# Nanobody mutations at the surface of a bacterial lipoyl-binding domain

The nanobody covered a stretch of strands and loops on its target, a bacterial lipoyl-binding domain-containing protein. Acidic side chains lay there beside small hydrophobic patches and exposed backbone.

Target sequence: MSVKVKSEVVGSVWKCECETGQTVGEGDVLFIIESMKMEIPVEATHAGTVSEVLVKEGESIAEGQLLAVVDPA

Starting nanobody: EVQLVESGGGLVQPGGSLRLSCAASGFTFWVKRMYWVRQAPGKGLEWVATISGLGSGTYYVDSVKGRFTISRDNAKKSLYLQMNSLRAEDTAVYYCARFRNFSRGGEPDVSEIEYRGQGTLVTVSS

Predicted structure:
């Protein structure tokens, strides 16, 4: 089952720390969202391979917006 | 420009302790999983330890478990390796390293090293 990585906050993508094809572990920071002058990390909840990255650095994002898809190991 | 600078190596007797440091610059340190690897004379690179970006996950090669502790200080952009109960087989050049991919258990494919520093020599000898 693919895991959907979503933002819990509205903001902008400050940093994208993952790319398609990269293997990630639970707790790895995949994105940093700038929201109300705070840096909010979005972490992987499961180990797996990043199959899609759907946003770019600088992009404005909505609460609940899909950022990436991770295929569990 | 990514830079990793190791320090703290030296000559110690068996059973002794050393603390290695790594100063990082040129990237967002706190988001990156970091590693210690080592190279004994005449041998290839060997993985030693891994720490997650926020410090919540740590992993060690079996030969150092209970003796070595990896840690980090994200405010100082520094990575550490506390080495206790040192043995002659721990003699090596130690490198602070970054790898792109995670593998279960924390052990990287050492052939896929992304960045490393110049290393710091640890000699454990009577």
């Amino acid at each position: 089952m693919s895991v959907k990585v979503k933002s819990e906050v509205v903001g902008s993508v400050w940093k994208c720390e993952c790319e398609t094809g990269q293997t990630v572990g639970e707790g790895d920071v995949l994105f940093i969202i700038e929201s109300m002058k705070m840096e909010i990390p979005v972490e992987a909840t499961h180990a797996g391979t990043v199959s899609e990255v759907l946003v770019k650095e600088g992009e404005s994002i909505a609460e609940g917006q899909l950022l990436a898809v991770v295929d569990p190991a | 420009e990514v830079q990793l600078v190791e320090s703290g190596g030296g000559l110690v007797q068996p059973g002794g302790s050393l603390r290695l440091s790594c100063a990082a610059s040129g990237f967002t340190f706190w988001v990156k999983r970091m590693y210690w690897v080592r190279q004994a004379p005449g041998k290839g690179l060997e993985w030693v330890a891994t720490i997650s970006g926020l410090g919540s996950g740590t992993y060690y090669v079996d030969s150092v478990k209970g003796r070595f502790t990896i840690s980090r200080d994200n405010a100082k952009k520094s990575l550490y390796l506390q080495m206790n109960s040192l043995r002659a087989e721990d003699t090596a050049v130690y490198y602070c390293a970054r790898f792109r991919n995670f593998s279960r258990g924390g052990e990287p494919d050492v052939s896929e090293i992304e960045y490393r520093g110049q290393g710091t020599l640890v000699t454990v000898s009577s």

At the start, the binder's CDR1 rested against target V29, I32 and P41 and formed salt bridges with target E17 and D28. CDR3 paired with target E19 and ran along target Q22 to G25. Numbering is sequential along each chain and follows no antibody scheme. All structures and changes in binding were computed, not measured.

## Trial 1: F102Q

F102Q replaced a CDR3 phenylalanine that lay against target V24 and G25 and hydrogen-bonded through its backbone to target T23. Per the model, it probably impaired recognition of the target. The variant could not be placed reliably. Glutamine retained the same backbone groups, so losing the ring was the likely cost.

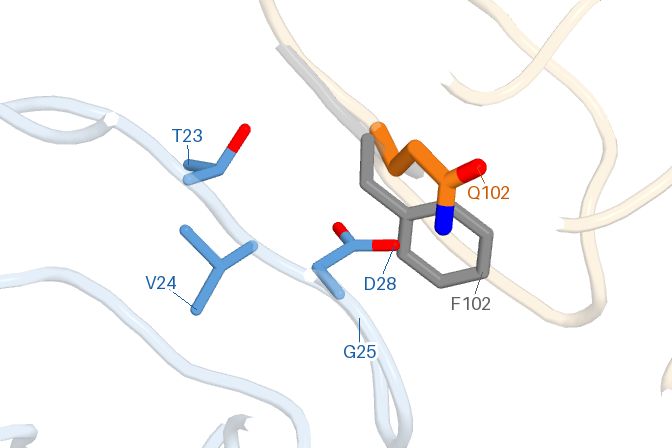
F102Q beside target T23, V24, G25 and D28, with the old side chain gray, the new one orange and target residues blue. Dashes in these pictures mark polar contacts in a single prediction; some don't hold up in repeat predictions, and the text doesn't count them.

## Trial 2: R33H/F102D

R33H/F102D changed both the CDR1 arginine paired with target D28 and the ring lying on target V24 and G25. Versus the parent, this variant was predicted to be the weaker binder. No dependable pose emerged. Losing a positive charge and adding a negative one plausibly suited the acidic surface poorly, though neither mutation could be blamed alone.

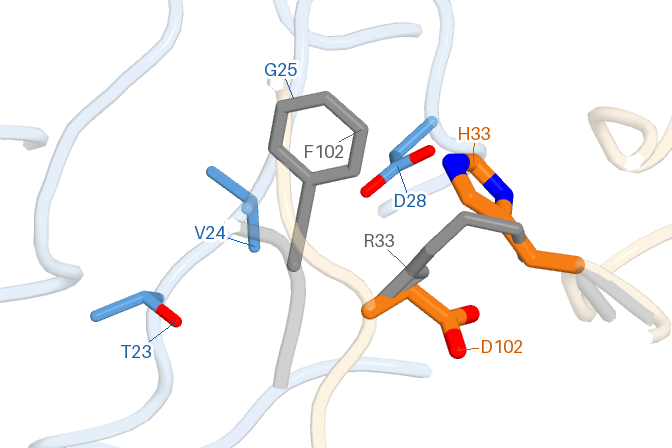
R33H/F102D laid onto the parent's pose, near target T23, V24, G25 and D28.

## Trial 3: T28L/V31T

T28L/V31T altered two CDR1 residues: T28 grazed target K15, and V31 sat against target E17, V29 and I32. All told, the variant was predicted to bind more strongly, and it became the parent. L28 reached target W14, while T31 hydrogen-bonded to target E17 and still touched target V29. Either the hydrophobic contact or the hydrogen bond, or both, could have supplied the gain.

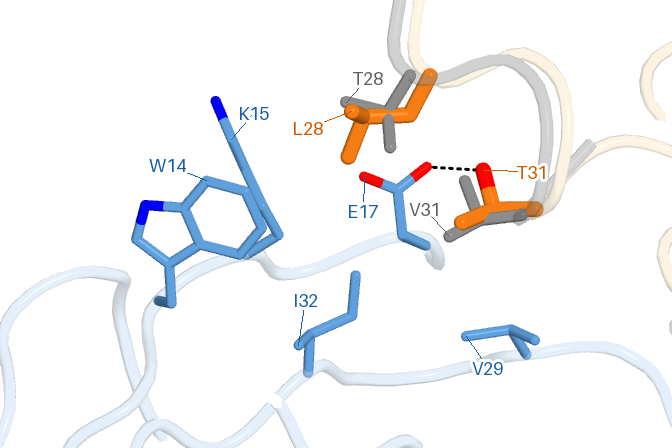
T28L/V31T with target W14, K15, E17, V29 and I32.

## Trial 4: T31H

T31H exchanged the threonine that bonded to target E17 and touched target V29. The thing to know about T31H is that it greatly weakened the predicted interaction. Its placement was uncertain, but an imidazole ring was probably too bulky for a site that had accommodated valine and threonine.

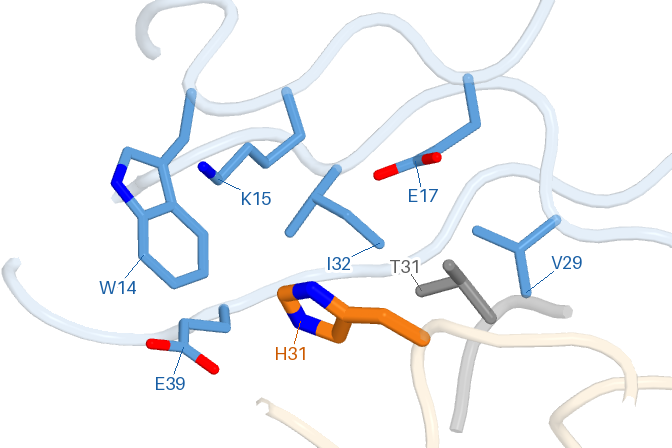
T31H among target residues including E17, V29 and I32.

## Trial 5: L54D

L54D replaced a CDR2 leucine that only brushed target E43. Per the model, it probably impaired recognition severely. No trustworthy structure resulted, though repulsion between the new carboxylate and target E43 was a reasonable explanation.

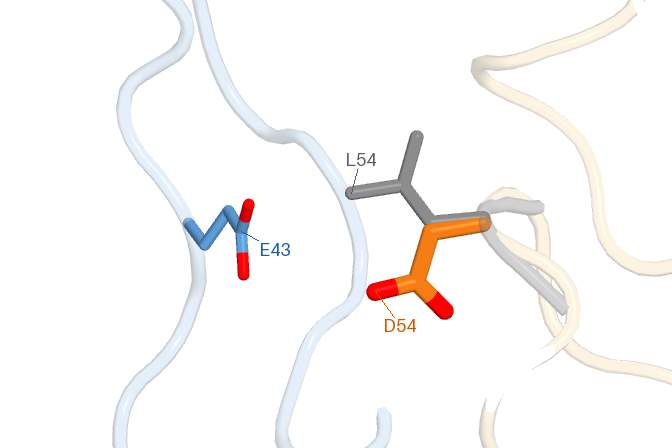
L54D laid onto the parent's pose, beside target E43.

## Trial 6: L28A

L28A shortened the leucine resting on target W14. Versus the parent, the alanine variant was expected to be the weaker binder. Its pose was unresolved, but a methyl group presumably could not reach the tryptophan. This supported a role for L28 without settling how much V31T had contributed.

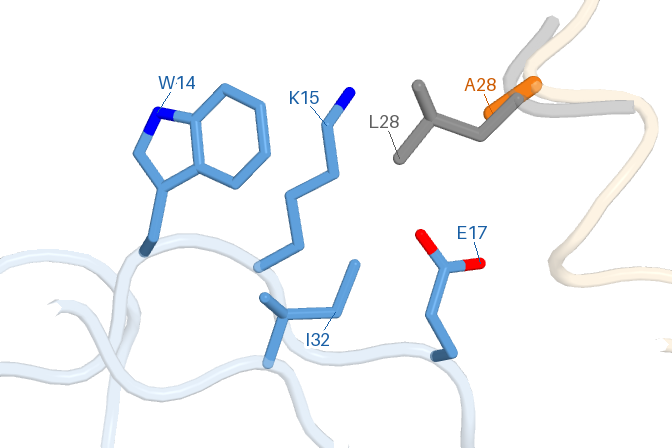
L28A near target W14, K15, E17 and I32.

## Trial 7: R33I

R33I removed the arginine that formed a salt bridge with target D28. All told, the variant bound far more weakly in the prediction. Its contacts could not be assigned with confidence. Isoleucine cannot pair with a carboxylate, so the lost charge probably mattered, as it may have in R33H/F102D.

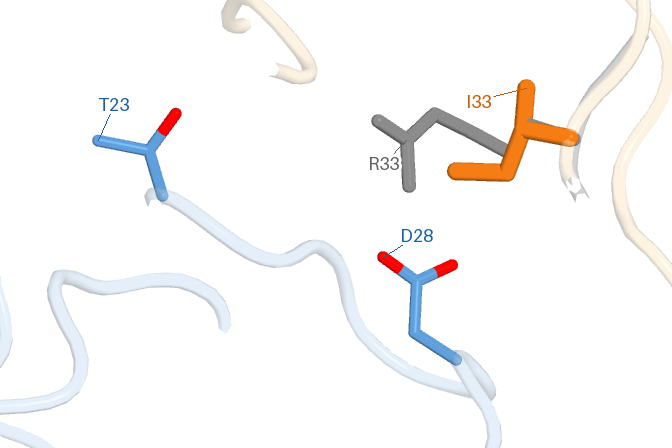
R33I laid onto the parent's pose, near target T23 and D28.

## Trial 8: G57I

G57I added a side chain at a CDR2 glycine that had no consistent target contact. The thing to know about G57I is that it greatly strengthened the predicted interaction, and it was carried forward. I57 lay against target E26, while binder L54 settled onto target E43 and binder F102 onto target A47. The gain probably reflected added contact surface, perhaps helped by a less flexible loop.

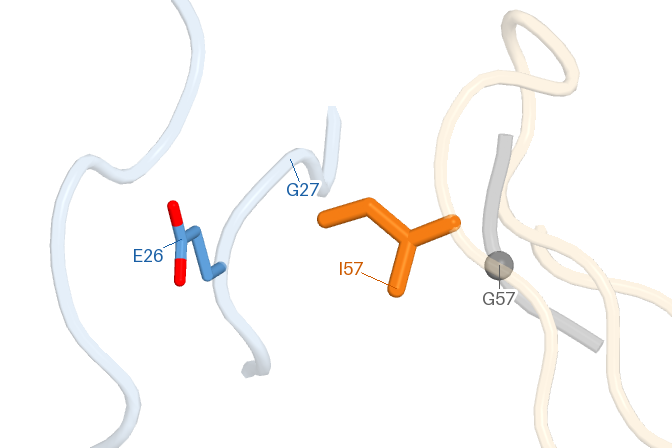
G57I beside target E26 and G27.

## Trial 9: V110L

V110L enlarged a CDR3 valine that made no lasting contact with the target. Per the model, it probably left recognition intact, and the parent kept valine. Leucine also failed to engage the target, which likely explained why this conservative change mattered so little.

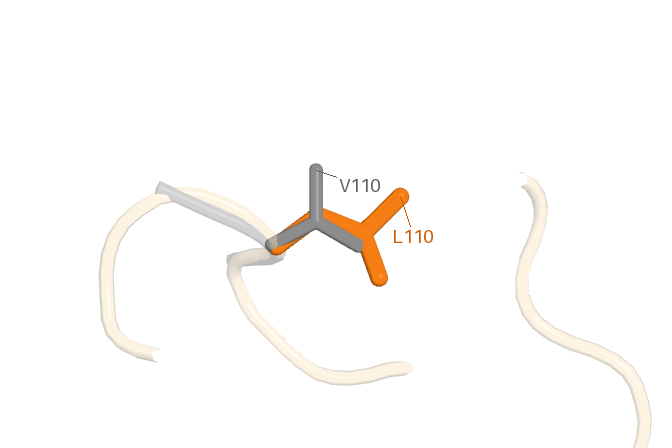
V110L, with no target residue close enough to be drawn.

## Trial 10: I57R

I57R put a positive charge in place of the isoleucine touching target E26. Versus the parent, the variant was predicted to be about an equally good binder, and I57 stayed. Arginine preserved the packing and added a salt bridge with target E26, while binder L54 gained contact with target V29. Packing therefore seemed more important here than charge, possibly because desolvating and ordering arginine offset the salt bridge.

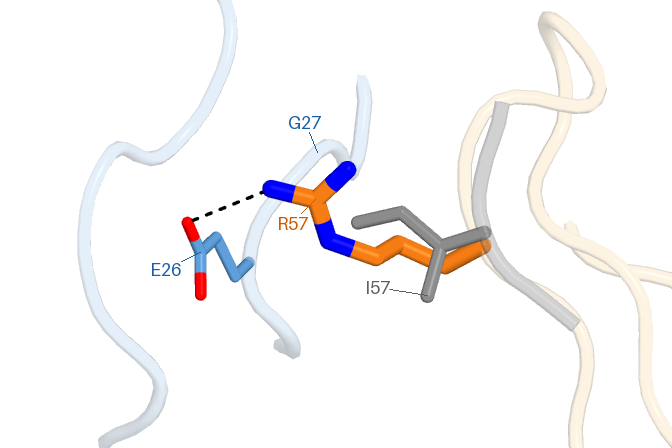
I57R beside target E26 and G27.

## Trial 11: F102L

F102L substituted the ring that now spanned target V24, G25 and A47. All told, the variant was computed to bind far more weakly. Leucine kept the backbone hydrogen bond with target T23 and the contact with target V24, but lost target G25 and A47. Together with F102Q, this suggested that the site needed a broad, flat ring, and that hydrophobicity alone was insufficient.

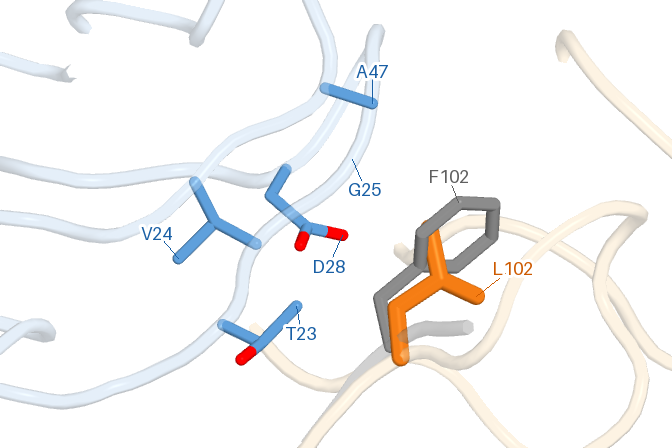
F102L with target T23, V24, G25, D28 and A47.

## Trial 12: T31D

T31D replaced the threonine that hydrogen-bonded to target E17 and leaned on target V29. The thing to know about T31D is that it sharply weakened the modelled interaction. No reliable pose was found. Aspartate is close to threonine in size, so its negative charge beside target E17 was the likelier problem.

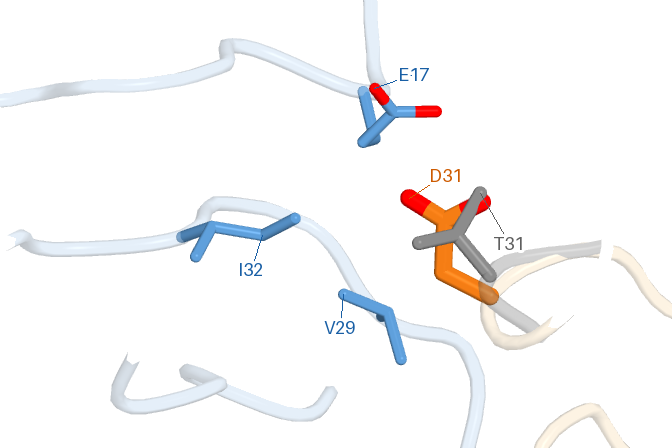
T31D laid onto the parent's pose, near target E17, V29 and I32.

## Trial 13: G53A

G53A added a methyl group to a CDR2 glycine with no stable target contact. Per the model, it probably enhanced recognition, and the variant became the parent. A53 only skimmed target G27 and V29, while binder N101 gained a further hydrogen bond to target T23. The light local contacts hardly explained the gain, though alanine may have steadied the loop.

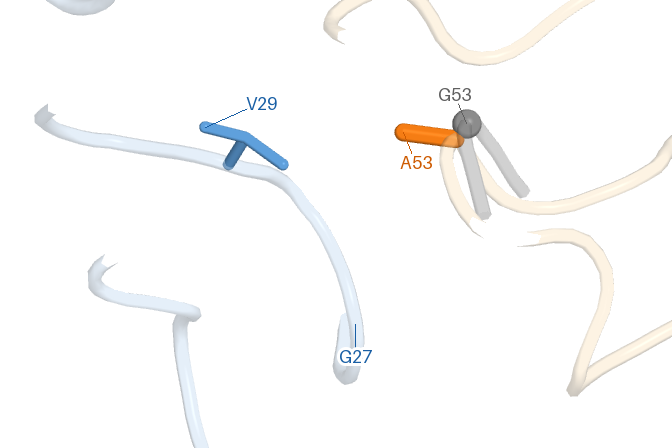
G53A near target G27 and V29.

## Trial 14: W30A

W30A removed the CDR1 indole that covered target I32 and P41. Versus the parent, this variant was modelled as the weaker binder. Alanine made no persistent contact, and binder L28 lost its hold on target W14. The tryptophan therefore appeared both to cover a hydrophobic patch and to help position its loop.

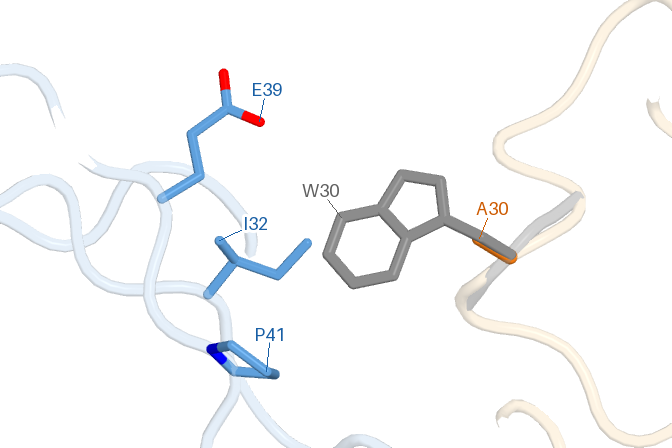
W30A with target I32, E39 and P41.

## Trial 15: W30M

W30M swapped the same tryptophan, over target I32 and P41, for a flexible hydrophobic chain. All told, the variant was expected to bind more weakly. Methionine made only glancing contact with target V29 and I32, although binder L54 gained packing against target V29. Like alanine, it apparently could not replace the indole's broad face.

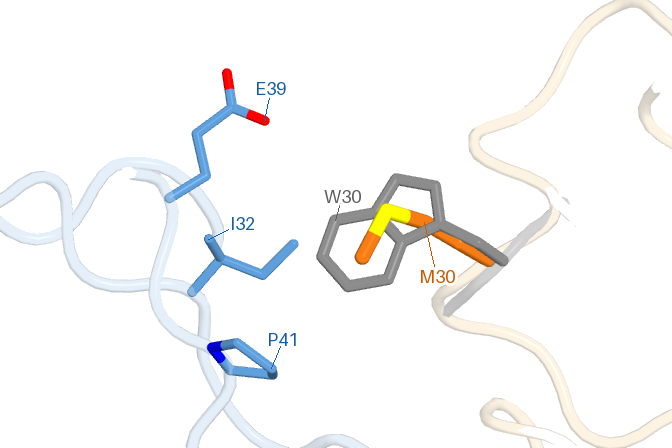
W30M with target I32, E39 and P41.

## Trial 16: L28D

L28D introduced an acid where leucine now touched target W14 and K15. The thing to know about L28D is that it weakened the computed interaction. D28 formed a salt bridge with target K15, but left target W14 and sat near the like charge of target E17. Binder T31 also lost its hydrogen bond to that glutamate. These costs seemingly outweighed the new ion pair.

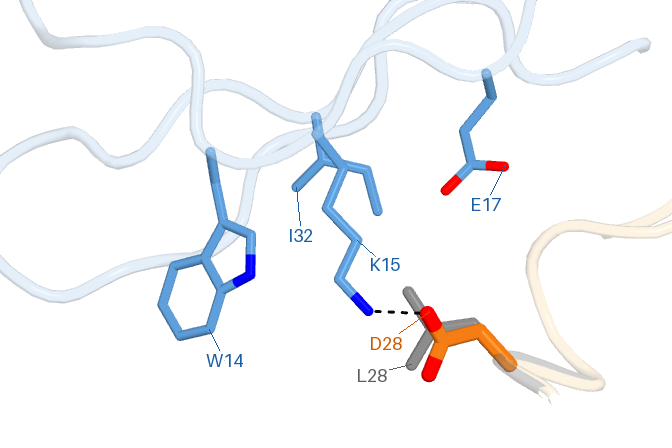
L28D among target W14, K15, E17 and I32.

## Trial 17: N101S

N101S shortened the CDR3 asparagine that hydrogen-bonded to both the backbone and side chain of target T23. Per the model, it probably impaired recognition by a wide margin. Serine scarcely reached target T23. Binder R100 also lost its backbone hydrogen bond to target Q22, and binder T31 came away from target E17, suggesting that N101 helped seat the wider interface.

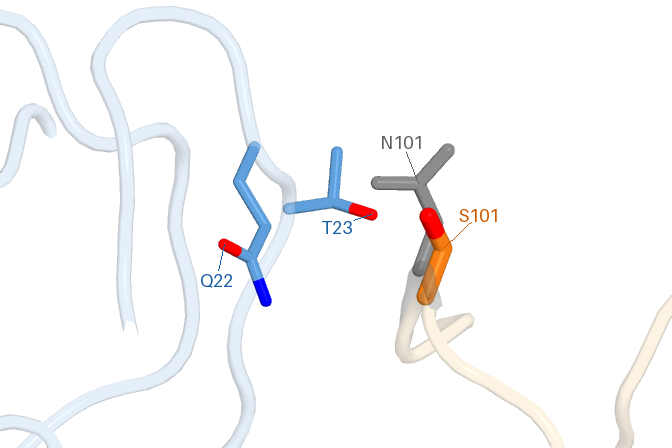
N101S beside target Q22 and T23.

## The final design: T28L/V31T/G53A/G57I

The best design carried T28L/V31T/G53A/G57I and was predicted to bind far more strongly than the starting nanobody. Its interface was modelled with moderate confidence.

Final sequence: EVQLVESGGGLVQPGGSLRLSCAASGFLFWTKRMYWVRQAPGKGLEWVATISALGSITYYVDSVKGRFTISRDNAKKSLYLQMNSLRAEDTAVYYCARFRNFSRGGEPDVSEIEYRGQGTLVTVSS

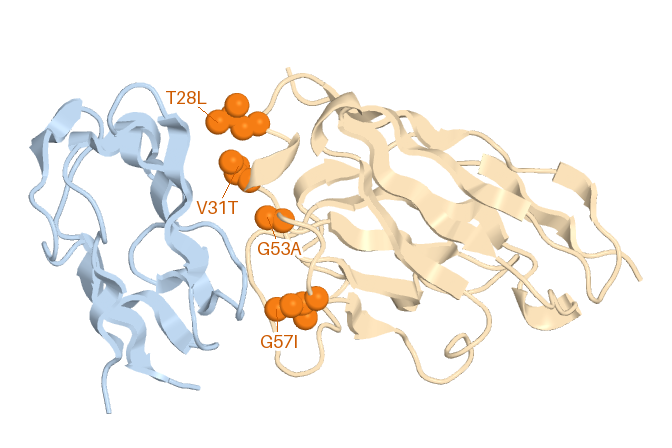
The final complex, with the target pale blue, the binder pale orange and side chains that differ from the start as orange spheres.

## What the target wanted from a binder

In CDR1, the predictions favored leucine at 28 against target W14 and K15, tryptophan at 30 over target I32 and P41, a small neutral hydrogen-bond donor at 31, and arginine at 33 facing target D28. In CDR2, they favored alanine over glycine at 53, leucine at 54, and a side chain at 57 able to pack against target E26, whether isoleucine or arginine. In CDR3, they favored asparagine at 101 for hydrogen bonding to target T23 and an aromatic ring at 102. Binder K32 and R100 retained salt bridges with target E17 and E19, respectively, but were never varied.

The predictions argued against smaller side chains at binder positions 28, 30, 101 and 102, a bulky ring at 31, and loss of the charge at 33. They also disfavored new acids at 28, 31 and 54, each of which lay near a target glutamate.